# Nanobody variants against pre-mRNA-splicing factor 38

The target is pre-mRNA-splicing factor 38 from green plants (Viridiplantae).

Target sequence: MEIYGSNTTYNLENVLRQNILGSDYYRQTCTSLNNWSDIVDEIYENVDHVEPWMSGNARGASSAFCLLHRLFTLKLNPKQIKDMLDHRDSPYIRAVGFLYLRYVADPKTLWSWCALYVKDQEMFAPSGPEQKEVTMGDYVRDLLLSQVGCS

Starting nanobody, numbered sequentially rather than by an antibody scheme: QVQLQESGGGLVQAGGSLRLSCTTSGFTFGAYVISWFRQAPGEEREFVGEIKTFGDGTRYADSVKGRFTISRDNAKNTFYLQMNSLKTEDTAVYYCARYDGIFFGGGIPELYDPWGQGTQVTVSS

Structure prediction before any mutation:
């Protein structure tokens, strides 16, 4: 799928992008993940929130956003994206798929994909297991309302 | 246009408590974050904690964790910073600031707009 906006920043805020690229997790772990399947497996095993920044007391870019950046560099096809949105075993894989669209899909594409999910009832905690749960549908709806990089 | 106003600052004895308020006004379509920062004279602005309206998540700086609590009153468009077990090093001007989106702002001042004008908190020994 074609990247809308910047092919170099992926429409990430500059401070966040610099923290992703400078992190040891990105430079050592994420760059060693050479395909979509390995990245999805890493999300499954190691991602328990989808905030841009680390939870708790740690400082730095989150593993979710480091892996998301790696997915941008692979330039996913529509089937890969759909398989993430419909993932049966992890809401965090689903959430990363929606974030992929939120950052790099043009507005028409973003709406057409996400509108199918705005009533999705799967519960998860986007900010981590000690934070309150929301429906996937509410998460998707709010991603549509909080656009980044759209002109 | 979104506007923020802090209130509730004042003088308090060490070990005491104080509650600050941040009232928001103006229209927004989506989720947002209210963050508290503080600045002592001659110091850089320091992140205190934040609350997001999506999922009501909260996070805190280590220096205040367990002593400060952020909460909200949706009916009044007001956010509170409850400060307990106050120490003299908590003396600062306290600001609330806003970041639009469903994510925490990470305590990075450049991400927040607008800012309140601040309210002074003074903790005496």
């Amino acid at each position: 799928m074609e990247i809308y906006g910047s092919n170099t920043t992926y429409n990430l805020e500059n401070v966040l992008r610099q923290n992703i690229l400078g992190s040891d997790y990105y430079r050592q772990t994420c760059t060693s993940l050479n395909n979509w399947s390995d990245i999805v497996d890493e999300i499954y095993e190691n991602v328990d929130h989808v905030e841009p920044w680390m939870s708790g007391n740690a400082r730095g870019a989150s593993s979710a956003f480091c892996l998301l950046h790696r997915l941008f560099t692979l330039k996913l096809n529509p089937k890969q994206i759909k398989d993430m949105l419909d993932h049966r075993d992890s809401p965090y894989i689903r959430a990363v798929g929606f974030l992929y669209l939120r950052y790099v899909a043009d507005p028409k594409t973003l709406w057409s994909w996400c509108a199918l999910y705005v009533k999705d009832q799967e519960m998860f905690a986007p900010s981590g297991p000690e934070q309150k749960e929301v429906t996937m549908g509410d998460y998707v709806r709010d991603l549509l309302l909080s656009q980044v990089g759209c002109s | 246009q979104v506007q923020l106003q802090e209130s509730g600052g004042g003088l308090v004895q060490a070990g005491g408590s104080l509650r600050l308020s941040c009232t928001t006004s103006g229209f927004t379509f989506g989720a947002y974050v209210i963050s508290w920062f503080r600045q002592a004279p001659g110091e850089e602005r320091e992140f205190v904690g934040e609350i997001k309206t999506f999922g009501d998540g909260t996070r805190y700086a280590d220096s205040v964790k367990g002593r400060f609590t952020i909460s909200r009153d949706n009916a009044k468009n007001t956010f509170y910073l409850q400060m307990n077990s106050l120490k003299t090093e908590d003396t600062a001007v306290y600001y609330c600031a806003r970041y639009d989106g469903i994510f925490f702002g990470g305590g990075i001042p450049e991400l927040y707009d607008p800012w309140g004008q601040g309210t002074q908190v003074t903790v005496s020994s």

All structures and binding changes here are computed predictions, not measurements.

## The three CDR loops

Problem: What does K52R, an exchange of one positive side chain for another in the nanobody's CDR2, do to binding?

Solution: It is predicted to weaken binding greatly, so the parent sequence, the best design so far, stays as it is. K52 forms a salt bridge with target E51 and a hydrogen bond to target S127, whereas the arginine candidate cannot be placed reliably on the target. Charge alone seems insufficient, and the larger, flat tip of arginine may fit these partners poorly.

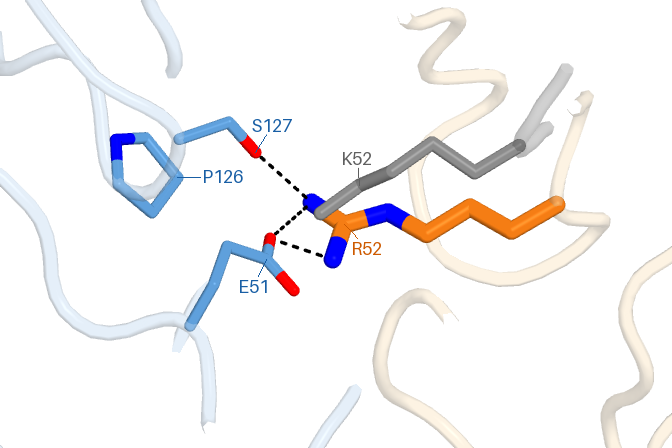
K52R beside target E51, P126 and S127, with the old side chain in gray, the new one in orange and target residues in blue. Only one of the repeated predictions is pictured each time, with dashes for its possible hydrogen bonds; the text follows the consensus of the predictions, so the two can differ.

Problem: How does G106Y, which adds an aromatic ring to CDR3, compare with the parent sequence?

Solution: Predicted binding is reduced, and glycine stays. G106 only grazes target W53, and with tyrosine the arrangement of the complex becomes uncertain. There may be too little room for a ring, or the loop may need the backbone freedom of glycine.

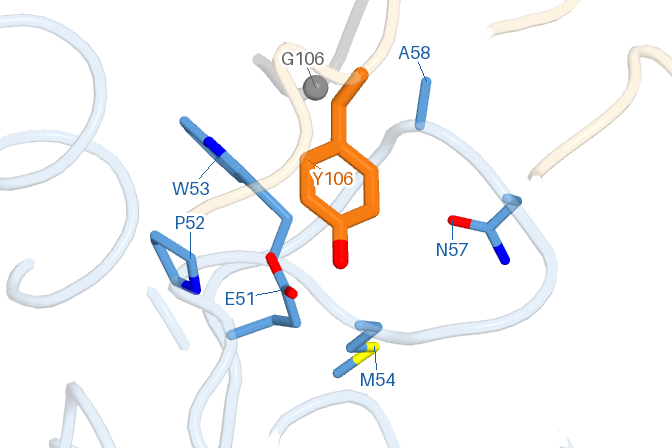
G106Y with target E51, P52, W53, M54, N57 and A58.

Problem: What follows from I102F+G106L, which enlarges two CDR3 residues?

Solution: This candidate is predicted to bind far more weakly, and neither change is kept. In the parent sequence, I102 rests against target Y139, D142 and L143, while G106 lies at the edge of target W53. The candidate has no dependable bound structure. Crowding is plausible, but either change could be responsible.

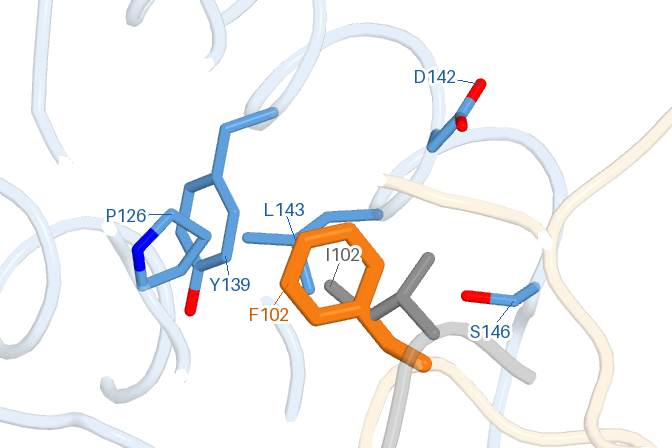
I102F laid onto the parent sequence's pose, near target P126, Y139, D142, L143 and S146.

Problem: What is the effect of F104I, which trades a CDR3 ring for a branched side chain?

Solution: Predicted binding falls sharply, so phenylalanine remains. F104 lies against target E51 and also makes a backbone hydrogen bond with it. No trustworthy placement emerges with isoleucine. Its branching close to the backbone might disturb that bond, and it lacks a flat face to lay along the glutamate.

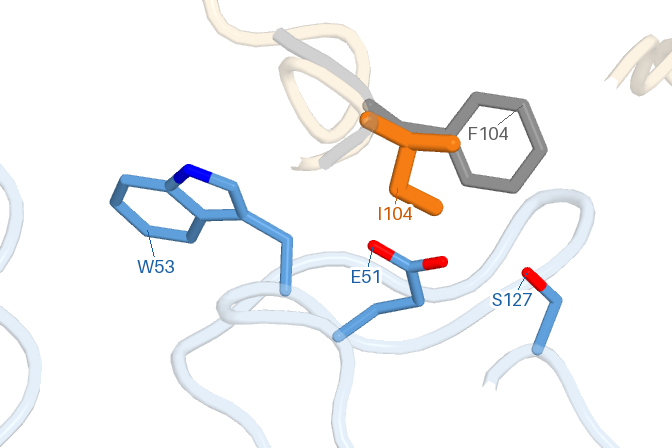
F104I with target E51, W53 and S127.

Problem: How does the nanobody respond to A31H in CDR1?

Solution: It is predicted to bind more weakly, and the change is dropped. A31 makes only a glancing contact with target D142. Histidine could in principle hydrogen bond to an aspartate, but this candidate's position on the target is too uncertain to show such a pairing. The site may simply suit a small residue.

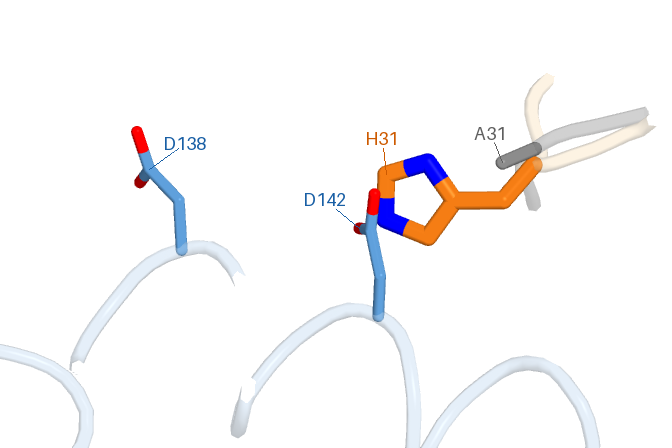
A31H laid onto the parent sequence's pose, near target D138 and D142.

Problem: What does Y99H, near the start of CDR3, do to binding?

Solution: It is predicted to strengthen binding, and Y99H joins the parent sequence. Y99 just brushes target E13, and H99 has no consistent contact with the target, so the contacts do not explain the gain. An indirect effect on the shape of CDR3 is one possibility.

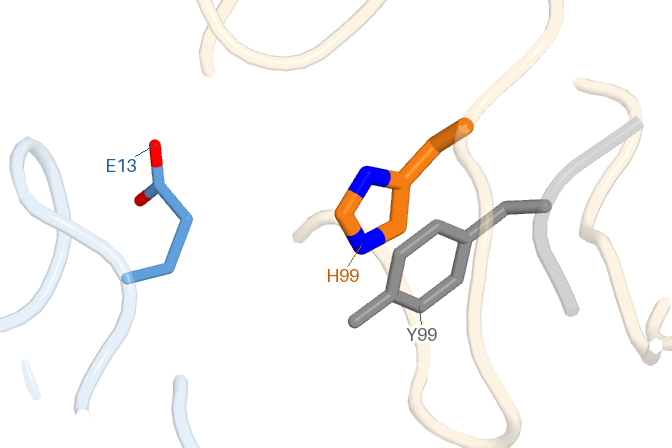
Y99H with target E13.

## CDR2 and the hydrophobic stretch of CDR3

Problem: How does R59L+F103I, with one change in CDR2 and one in CDR3, fare?

Solution: Predicted binding is greatly reduced, and both changes are set aside. R59 donates a hydrogen bond to the backbone of target G56, and F103 nestles among target P52, F65 and L99. The candidate yields no reliable complex. A leucine side chain cannot make that bond, and isoleucine probably reaches less far into the hydrophobic patch, but the two effects cannot be separated here.

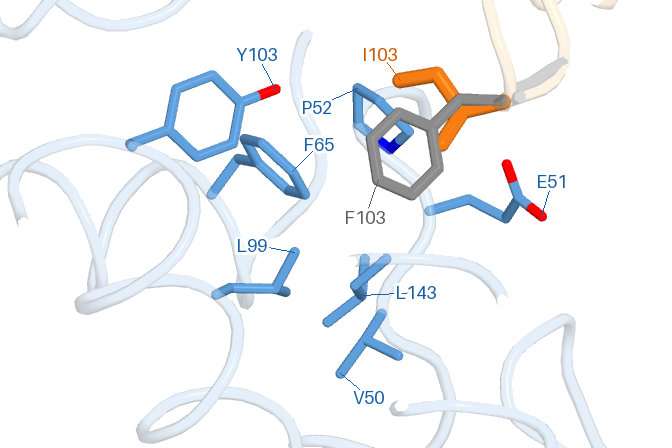
F103I laid onto the parent sequence's pose, among target residues including P52, F65, L99 and Y103.

Problem: What happens with F54L+I102L, which puts a leucine in both CDR2 and CDR3?

Solution: Predicted binding is essentially unchanged, and the parent sequence keeps F54 and I102. F54 touches target D142 and L145, while L54 retains only D142. I102 meets target L143 and S146, while L102 meets D142 and L143. Both leucines stay on much the same surface, which suggests that these positions accept some variation in hydrophobic shape.

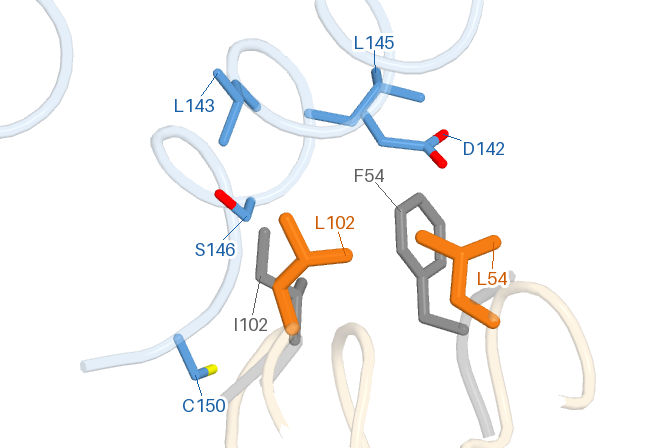
F54L+I102L with target D142, L143, L145, S146 and C150.

Problem: What is the effect of K52N, which places a neutral amide in CDR2?

Solution: The candidate is predicted to bind much more weakly, so lysine stays. Its position on the target is unresolved, whereas K52 in the parent sequence links target E51 and S127. Asparagine cannot form a salt bridge and is probably too short to reach both partners.

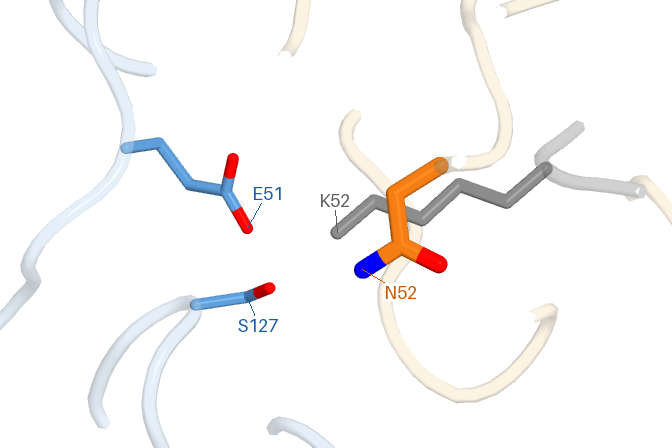
K52N with target E51 and S127.

Problem: How does F103M, a flexible hydrophobic replacement in CDR3, compare?

Solution: A large loss of binding is predicted, and F103 is retained. The phenylalanine ring sits against target P52, F65 and L99, while the methionine candidate has no convincing docked arrangement. Because this change comes alone, it suggests that being hydrophobic is not enough here. A rigid ring may be a better match for the target's proline and phenylalanine.

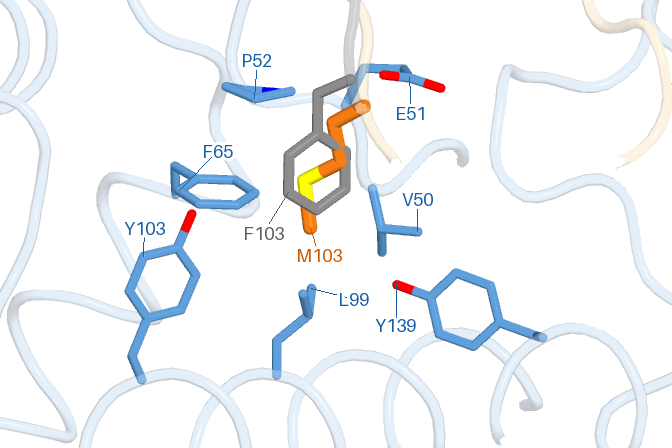
F103M among target residues including P52, F65, L99, Y103 and Y139.

## CDR2 and the C-terminal side of CDR3

Problem: What does T58D, which adds a negative charge to CDR2, do to binding?

Solution: Predicted binding is improved, and T58D enters the parent sequence. Threonine and aspartate make the same backbone hydrogen bond with target Q131. That bond appears to tolerate either side chain, and the contacts leave the improvement unexplained.

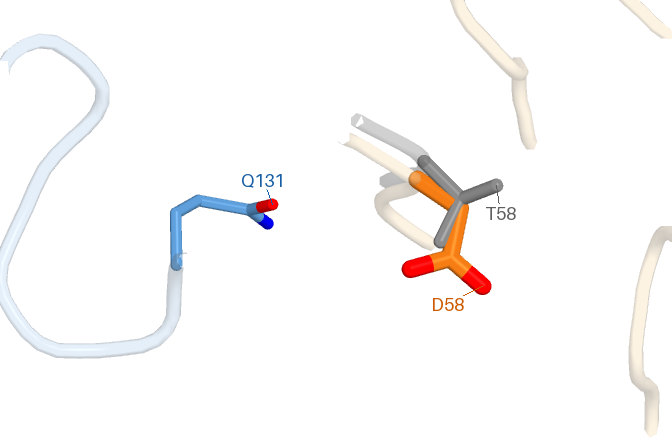
T58D with target Q131.

Problem: What follows from D58T+L111V, which restores the CDR2 threonine and shortens a CDR3 side chain?

Solution: The candidate is predicted to bind more tightly and becomes the parent sequence. Position 58 keeps its backbone bond with target Q131. L111 touches target V15 and W53, whereas V111 touches only W53, and nanobody E110 now lies against V15. Nanobody D56 loses its contact with target K132.

With threonine back, this candidate differs only by L111V from the earlier Y99H design, which it also surpasses, so the evidence points to valine. The smaller side chain may let this part of the loop settle more comfortably.

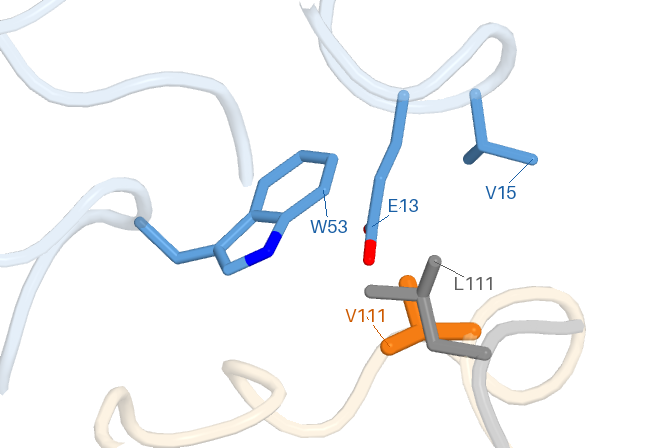
L111V with target E13, V15 and W53.

Problem: How does the nanobody respond to K52S, which puts a small hydroxyl side chain in CDR2?

Solution: The change is predicted to weaken binding severely and is not carried forward. S52 has no lasting contact with the target, so the lysine's bonds to target E51 and S127 are gone. Nanobody R59 leaves the backbone of target G56 to lie against E51 and hydrogen bond to the backbones of target W53 and M54. Nanobody F104 also loses touch with target Q131.

The new arginine contacts apparently do not compensate. Together with K52R and K52N, this suggests that the site needs the charge, reach and compact tip of lysine in combination.

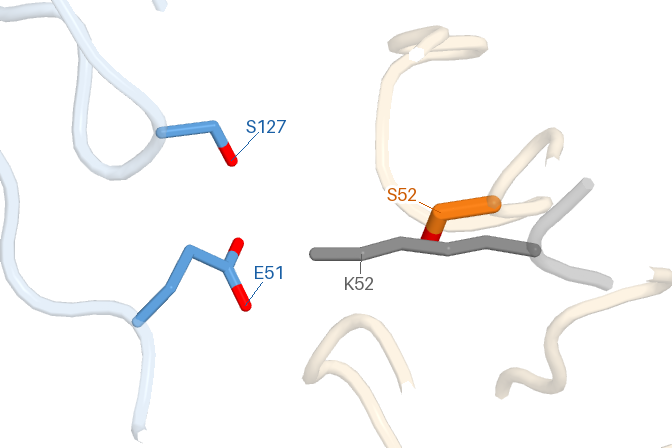
K52S with target E51 and S127.

## The target surfaces around D142 and P52

Problem: What happens with F54I+G55Y, at neighboring positions in CDR2?

Solution: Tighter binding is predicted, and both changes pass into the parent sequence. I54 rests on target D142, as F54 does. G55 has no stable contact, but Y55 lies against target K132, V134 and D142 and hydrogen bonds to D142.

Tyrosine suits such a mixed surface, since its ring can cover nonpolar atoms while its hydroxyl can pair with a carboxylate. These added contacts are a plausible source of the gain, though neither change is tested alone.

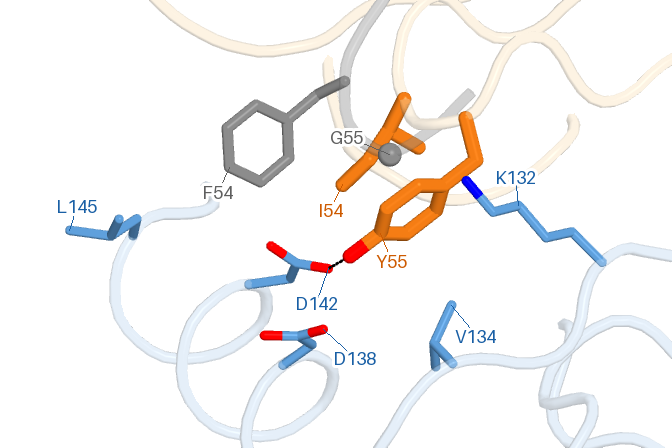
F54I+G55Y with target K132, V134, D138, D142 and L145.

Problem: How does F103Y+I108V, which adds a hydroxyl to one CDR3 residue and trims another, fare?

Solution: Predicted binding is much reduced, and the parent sequence stands. F103 contacts target P52, F65 and V148. Y103 keeps P52 but gives up the other two, instead touching target E51 and hydrogen bonding to target Y139. I108 lies against target W53 and target R59, whereas V108 reaches only W53.

The hydroxyl may draw the ring away from its hydrophobic partners, and valine may cover too little surface. Either or both could account for the loss.

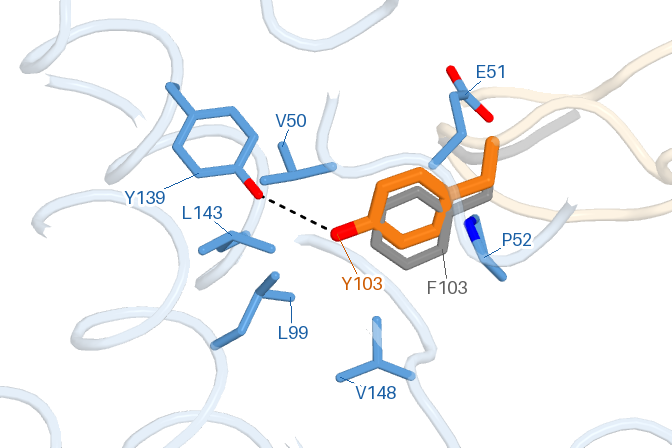
F103Y among target residues including E51, P52, L99, Y139 and V148.

## The interface as a whole

The best design carries F54I+G55Y+Y99H+L111V and is predicted to bind far more tightly than the starting nanobody, with a confidently modelled interface.

Final sequence: QVQLQESGGGLVQAGGSLRLSCTTSGFTFGAYVISWFRQAPGEEREFVGEIKTIYDGTRYADSVKGRFTISRDNAKNTFYLQMNSLKTEDTAVYYCARHDGIFFGGGIPEVYDPWGQGTQVTVSS

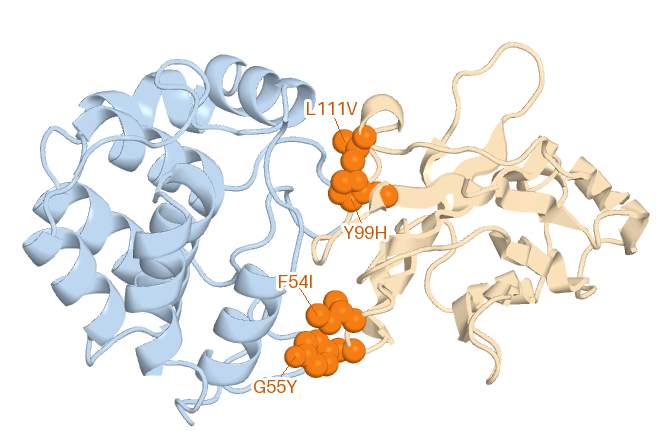
The whole final complex, with the target in pale blue, the nanobody in pale orange and the side chains that differ from the start as orange spheres.

The predictions favor a binder built around target E51 and the hydrophobic patch beside it. Nanobody position 52 calls for lysine, to pair with target E51 and S127. Phenylalanine is preferred at 103, against target P52, F65 and V148, and at 104, against target E51 and Q131.

Around this core, the predictions favor hydrophobic side chains at nanobody positions 54 and 102 near target D142, with Y55 alongside I54 adding packing and a hydrogen bond. In the best design, I108 and the compact V111 cover target W53, and nanobody R59 bonds to the backbone of target G56. Histidine is favored over tyrosine at 99, although it has no steady contact.

The changes to avoid, by these predictions, are extra bulk at nanobody A31 or G106 and replacements for K52, F103 or F104, even those that preserve charge or hydrophobic character.